Q: The target is the bacterial small ribosomal subunit protein uS8: MTDPIADMLTRIRNANVVYRETVDVPASRMKRAIAQILKEEGFIRDYELVEDGKQGIIRLHLKYGPNRERVISGLKRISRPGLRVYAGYEELPRVLGGLGIAVLSTSKGIMTEKRARQEHIGGEVLCYVW

The starting nanobody, numbered sequentially along its chain, is: EVQLVESGGGLVQPGGSLRLSCAASGGSISGYVMGWFRQAPGKEREFVAAIKESRGKTAYADSVKGRFTISADNSKNTAYLQMNSLKPEDTAVYYCAKADLGYADDWGQGTLVTVSS

Predicted starting complex, target first:
């Protein structure tokens, strides 16, 4: 596994395209933080931690509208191992004018660009979700 | 593959209005995020407005908020940008896009809007 975050995003994307109710990803602190943000921002219904005798599993409960409309329209990995992408406070990205979110890794933890803007900090731009 | 065709651009005086259309073919826009972007000569393409009809959500660049309105008509497979109170700085080629995995690759050809007396 060379990019665990890209793996998580790919699993979500694949499950979303075929309208699965859940998707499982290997657990980690960073992935759990990303899942929490997705829940708080309304992109997923919920998530739970499932013990598997190893690092554990994050089970995400995907969200769809009444006409099978996808709540997540897209996910894009921004910073990658081998080509990291950073944004200073003054350069924080705004995804589709705020309709989507950017998830950052900062000195104060994993957060959205909105929260990073409130905290007056920058960080590594992990992904966009919209 | 969805193809997008912008129309409705033209020459208009300051304070005037135009309505841009983005007609899609080869696929539905339902359930996707549709966006409008613009590029003035010598400048980078910039975000103007986006709509996610399935969630009833819209977003606007600060420079156009209150003057522009984005909408979508799924029955016509078309997105619209109503531009009111136009200013010379709104002069640009306007592009629509389906904001998906191929974000930058799903552009239309653009429609020119010139705001000048």
């Amino acid at each position: 596994m060379t990019d665990p975050i890209a793996d998580m995003l790919t699993r979500i994307r694949n499950a979303n395209v075929v309208y699965r109710e859940t998707v499982d990803v290997p657990a980690s602190r960073m992935k759990r933080a990303i899942a929490q943000i997705l829940k708080e921002e309304g992109f997923i219904r919920d998530y739970e931690l499932v013990e598997d005798g190893k690092q554990g599993i994050i089970r995400l409960h995907l969200k769809y509208g009444p006409n099978r409309e996808r709540v997540i329209s897209g996910l894009k990995r921004i910073s990658r191992p081998g080509l990291r992408v950073y944004a200073g406070y003054e350069e924080l990205p705004r995804v589709l004018g705020g309709l989507g979110i950017a998830v950052l890794s900062t000195s104060k933890g994993i957060m959205t660009e909105k929260r990073a803007r409130q905290e007056h900090i920058g960080g590594e731009v992990l992904c966009y979700v919209w | 593959e969805v193809q997008l065709v912008e129309s409705g651009g033209g020459l208009v005086q300051p304070g005037g209005s135009l309505r841009l259309s983005c007609a899609a073919s080869g696929g539905s826009i339902s359930g996707y995020v549709m966006g409008w972007f613009r590029q003035a000569p010598g400048k980078e393409r910039e975000f103007v407005a986006a709509i996610k009809e399935s969630r009833g959500k819209t977003a606007y660049a600060d420079s156009v908020k209150g003057r522009f309105t984005i909408s979508a008509d799924n029955s016509k497979n078309t997105a619209y940008l109503q531009m009111n109170s136009l200013k010379p700085e709104d002069t640009a080629v306007y592009y629509c896009a389906k904001a998906d995995l191929g974000y930058a690759d799903d552009w239309g050809q653009g429609t020119l809007v010139t705001v000048s007396s």

Where do they meet?

A: Binder Val33, Phe47 and Ala59 cover a hydrophobic target loop around Leu96 and Leu99, while CDR2 reaches target Glu69, Val71 and Ser73. All structures and effects here are computed, not measured.

Q: In the binder's CDR3, Asp100 and Leu101 graze target Trp130. What about aspartate 100 to isoleucine with leucine 101 to glutamate?

A: The prediction is essentially unchanged, so the baseline, the best design so far, stays. Ile100 brushes target Leu96 and Glu101 hydrogen-bonds to its backbone, for no net gain.

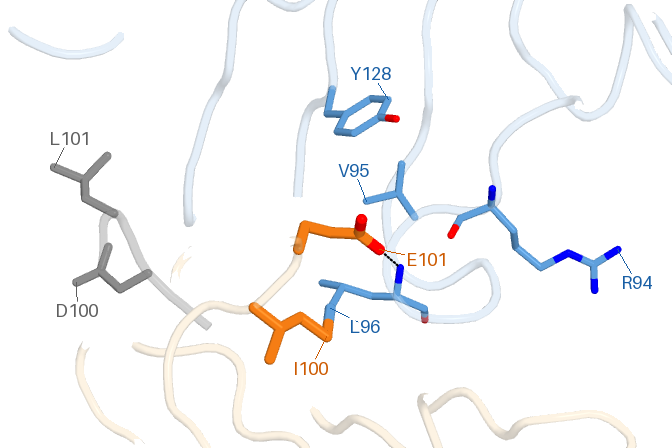
Ile100 and Glu101 near target Val95 and Leu96, with old side chains gray, new ones orange and target residues blue. In every panel, a dashed line is a polar contact in that particular model; some don't hold up in repeat predictions, and the text doesn't count them.

Q: And glycine 31 to serine with methionine 34 to leucine in CDR1? Gly31 skims target Arg70 and Ser73; Met34 has no stable partner.

A: This mutant is a better predicted binder and becomes the baseline. Neither new residue holds a target contact, so the interface doesn't explain why.

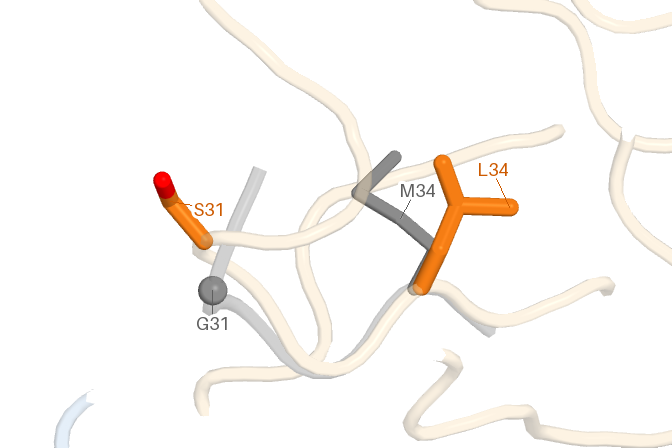
The edits to Ser31 and Leu34, with no target residue close enough to draw.

Q: What about alanine 99 to glycine, aspartate 100 to glutamate and glycine 102 to leucine? Ala99 meets target Leu96 and Trp130, Asp100 grazes Trp130, and Gly102 is free.

A: They are predicted to stabilize the complex and are kept. The binder shifts, with Gly99 retaining a backbone hydrogen bond to target Trp130. Glu100 forms a salt bridge with target Arg13 and hydrogen-bonds to the Ser73 and Leu75 backbone, while Leu102 covers target Leu96 and Trp130. Longer reach and hydrophobic burial may both contribute.

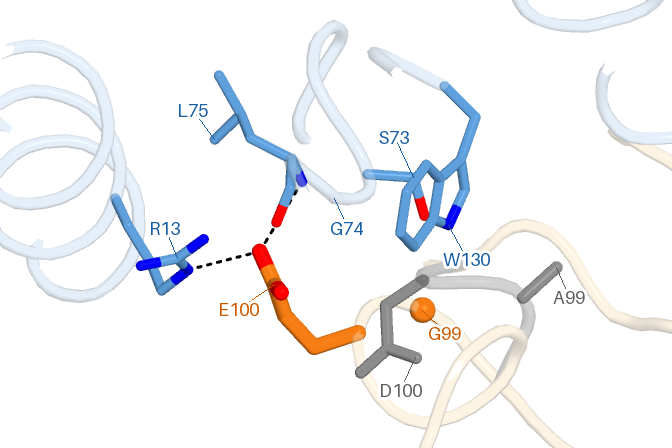
Glu100 and Gly99 beside target Arg13, Ser73, Leu75 and Trp130.

Q: Take isoleucine 51 to proline, arginine 55 to histidine and glycine 99 to serine. The originals respectively brush target Leu99, lean on Glu69 and bond to Trp130.

A: The predicted effect is strongly negative, and no reliable arrangement emerges. Proline may disrupt the binder's strand, though any of the edits could be responsible.

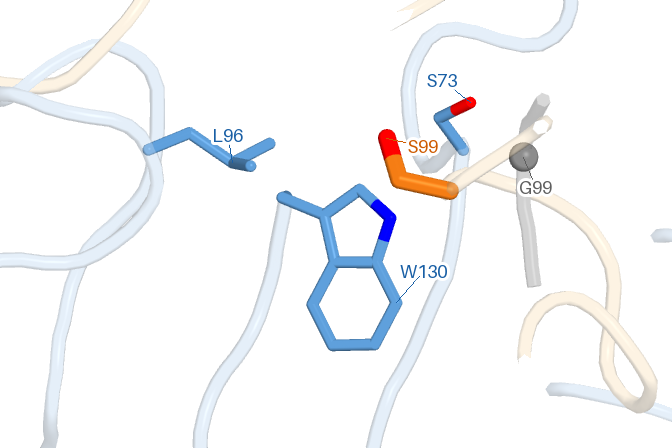
Ser99 laid onto the earlier pose, near target Ser73, Leu96 and Trp130.

Q: Lys52 hydrogen-bonds to the target's Val71 backbone. What of lysine 52 to arginine, arginine 55 to lysine and glycine 99 to arginine?

A: The mutant falls far behind in the prediction, with its placement uncertain. Arginine may be too bulky where Gly99 approaches target Trp130.

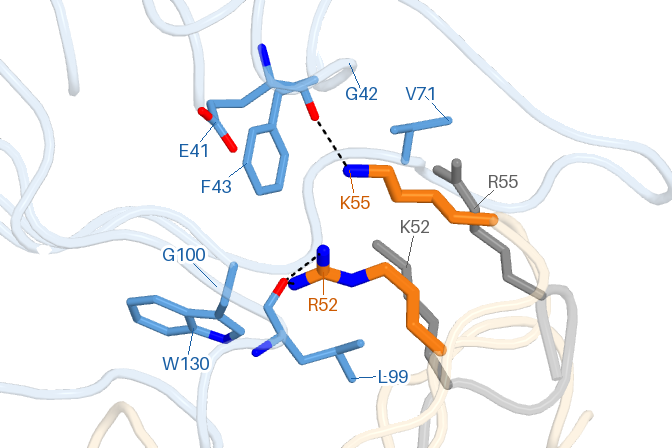
Arg52 and Lys55 near target Phe43, Val71 and Leu99.

Q: And lysine 52 to serine with arginine 55 to glycine, at those same Val71 and Glu69 contacts?

A: It underperforms in silico. Ser52 only grazes target Leu99, Gly55 has no partner, and binder Ser54 loses its hydrogen bond to target Glu69. Trimming both long side chains may leave CDR2 too little grip.

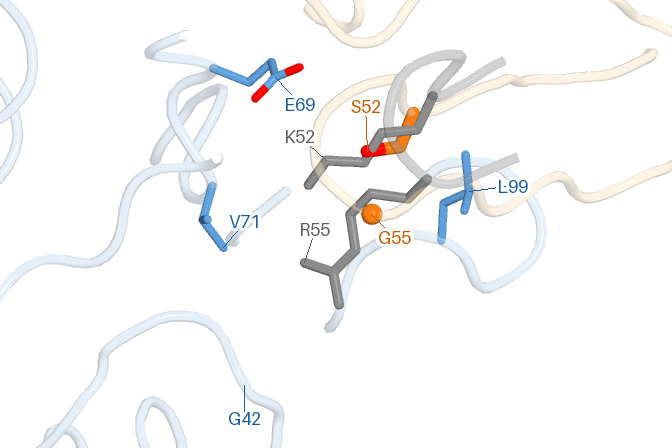
Ser52 and Gly55 near target Glu69, Val71 and Leu99.

Q: Binder Glu100 pairs with target Arg13, while Tyr103 lies against target Val95, Leu96, Tyr128 and Trp130. How do glutamate 100 to aspartate and tyrosine 103 to serine fare?

A: They give a poorer predicted binder. Asp100 rests on target Trp130 without the salt bridge, and Ser103 loses hold. Both are probably too short.

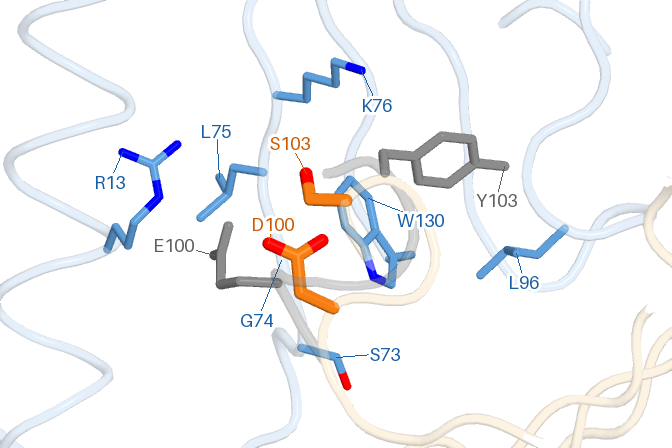
Asp100 and Ser103 near target Arg13, Leu96 and Trp130.

Q: Binder Gly56 makes no lasting contact. What about glycine 56 to aspartate?

A: That is predicted to destabilize the complex. Asp56 finds no partner either, and binder Val33 leaves target Ser73. The CDR2 turn may need glycine's backbone freedom.

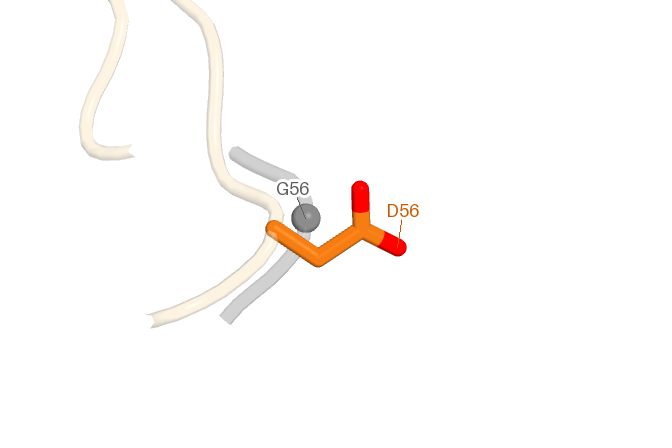
The edit to Asp56, with no target residue close enough to draw.

Q: And serine 30 to valine with leucine 102 to threonine? Ser30 is free; Leu102 covers target Leu96 and Trp130.

A: The predicted effect is negative. The binder moves, and neither new residue engages the target. Threonine is likely too small and polar for that greasy patch.

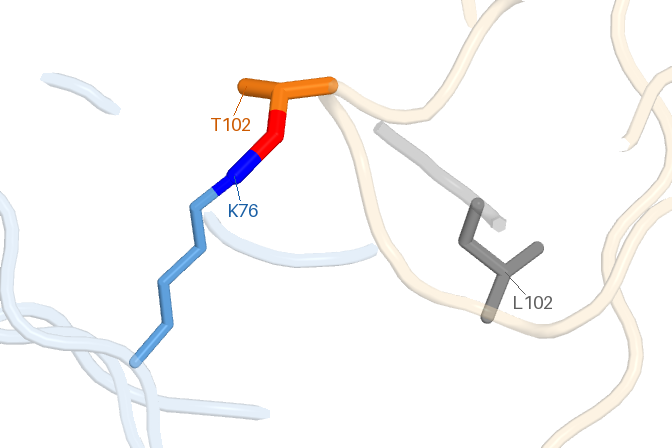
Thr102 with target Lys76.

Q: Binder Ser54 hydrogen-bonds to target Glu69. What about serine 54 to alanine, with leucine 102 to phenylalanine at the Leu96 patch?

A: This pair comes out behind in the prediction. Ala54 still touches target Glu69, and Phe102 covers Leu96 and Trp130, but binder Glu100 no longer rests against target Arg13. The larger ring may displace CDR3.

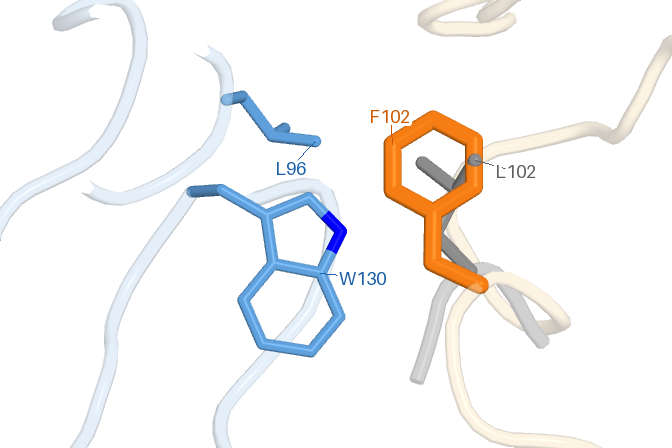
Phe102 beside target Leu96 and Trp130.

Q: Consider arginine 55 to histidine, threonine 58 to aspartate and alanine 59 to proline. Arg55 meets target Glu69, Thr58 skims Leu99, and Ala59 sits on Gly97 and Leu99.

A: The mutant is a much poorer predicted binder. It shifts, His55 meets target Phe43, Asp58 still skims Leu99, and Pro59 loses Gly97. Proline could be distorting the binder's strand.

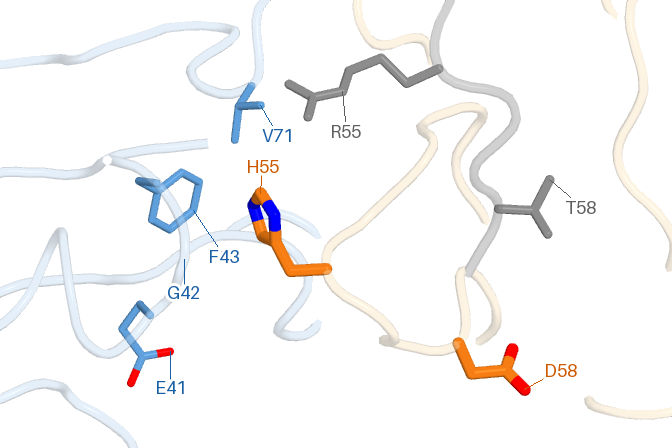
His55 and Asp58 with target Glu41, Phe43 and Val71.

Q: Binder Tyr32 lightly touches target Arg70 and Ser73. What does tyrosine 32 to serine do?

A: It outperforms the baseline in silico and replaces it. Ser32 settles against target Ser73, and binder Ser31 gains a backbone-to-backbone hydrogen bond with target Arg70. Removing the ring apparently lets CDR1 move closer.

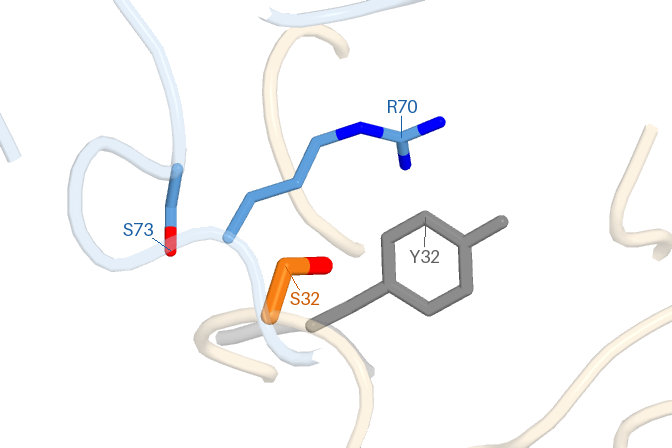
Ser32 beside target Arg70 and Ser73.

Q: What about glutamate 100 to aspartate with tyrosine 103 to valine, at the Arg13 salt bridge and the Tyr128 patch?

A: They are predicted to destabilize the complex severely. Asp100 lacks the bridge, and Val103 reaches only target Lys76. Valine is hydrophobic, but presumably cannot replace a broad ring that also hydrogen-bonds to the target's Leu96 backbone.

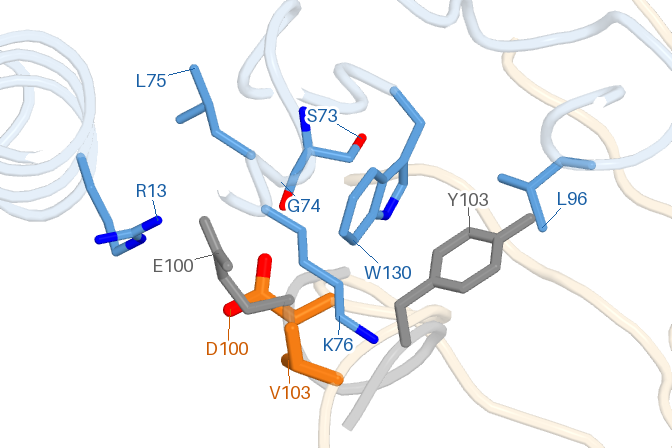
Asp100 and Val103 near target Arg13, Lys76 and Trp130.

Q: And serine 31 to threonine with tyrosine 103 to glycine? Ser31 bonds to target Arg70, and Tyr103 fills that same patch.

A: The predicted effect is sharply negative. Thr31 loses the bond, and Gly103 merely brushes target Lys76. The missing ring is the likelier cause, though it is not isolated.

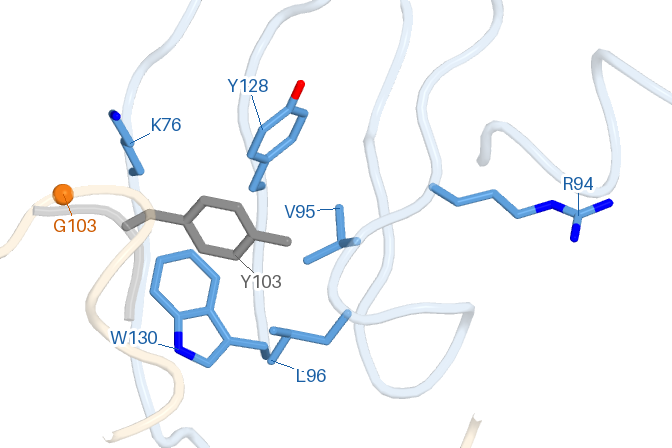
Gly103 near target Lys76, Leu96, Tyr128 and Trp130.

Q: Binder Ser32 sits against target Ser73. What about serine 32 to isoleucine?

A: It comes out behind in the prediction. Ile32 makes no lasting contact, and the neighboring backbone bonds to target Arg70 and Ser73 disappear. Like tyrosine, isoleucine seems too bulky here.

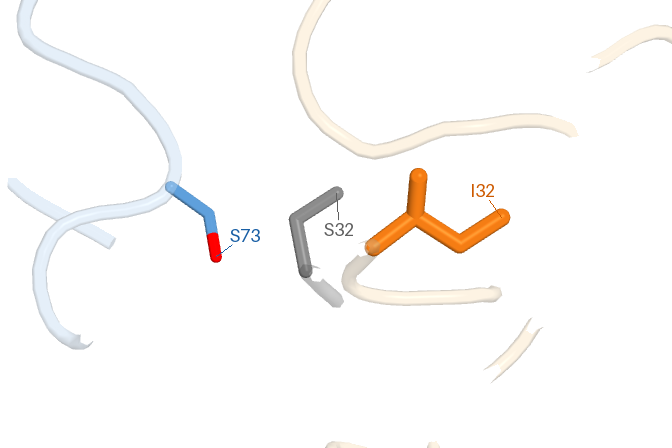
Ile32 near target Ser73.

Q: What of lysine 52 to serine with serine 54 to alanine? The originals hydrogen-bond to target Val71 and Glu69, respectively.

A: This mutant is a better predicted binder and is carried forward. Ser52 meets target Leu99, Ala54 meets Glu69 and Val71, and binder Arg55 gains target Phe43 and Val71. Closer packing may outweigh the lost bonds. Both edits appeared in poorer mutants, so their partners there may have been the problem.

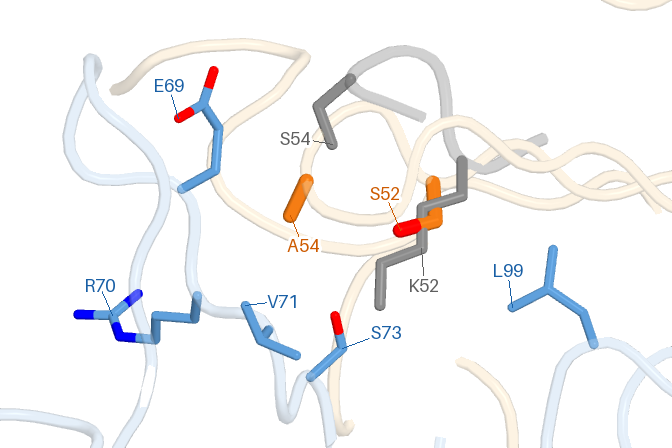
Ser52 and Ala54 beside target Glu69, Val71 and Leu99.

Q: And alanine 50 to serine, alanine 54 to asparagine and lysine 57 to isoleucine? Ala54 rests on target Glu69 and Val71; the others graze Leu99.

A: It underperforms badly in silico. Ser50 skims target Leu99, Asn54 hydrogen-bonds to Lys63 and Glu69, and Ile57 meets Glu41. However, binder Arg55 loses target Val71 and Ala59 loses Leu99, so the polar gains may not repay the lost packing.

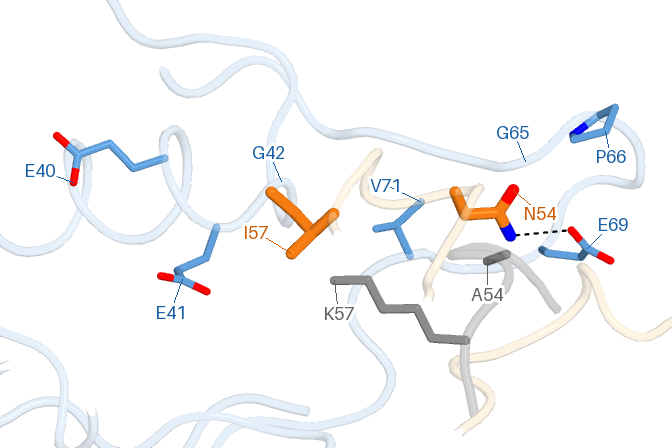
Asn54 and Ile57 near target Glu41, Glu69 and Val71.

Q: Which design is best overall?

A: The one carrying Ser31, Ser32, Leu34, Ser52, Ala54, Gly99, Glu100 and Leu102 is a far better predicted binder than the start, with a confidently modelled interface: EVQLVESGGGLVQPGGSLRLSCAASGGSISSSVLGWFRQAPGKEREFVAAISEARGKTAYADSVKGRFTISADNSKNTAYLQMNSLKPEDTAVYYCAKGELLYADDWGQGTLVTVSS

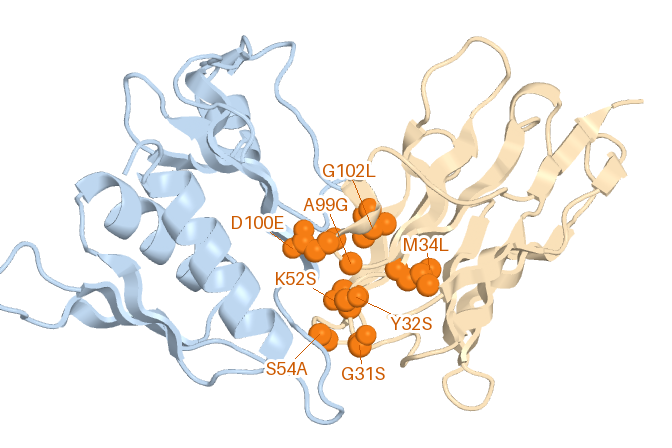
The final complex, target pale blue and binder pale orange, with changed side chains as orange spheres.

Q: What does this target want from a binder?

A: The predictions favor a CDR3 with tiny Gly99 beside target Trp130, Glu100 long enough to reach target Arg13, medium-sized hydrophobic Leu102, and aromatic Tyr103 across target Val95, Leu96, Tyr128 and Trp130. A small binder residue at 32 appears to let CDR1 bond to the target's Arg70 and Ser73. Small side chains at 52 and 54, together with Arg55, suit target Val71 and Leu99, while binder Val33, Phe37, Phe47 and Ala59 cover the hydrophobic loop.

The predictions argue against bulk at binder position 32 and aspartate at 56. With less certainty, since those edits came in groups, they also disfavor shortening Glu100 or Tyr103, replacing Arg55, Gly99 or Leu102, and putting proline in the CDR2 strands.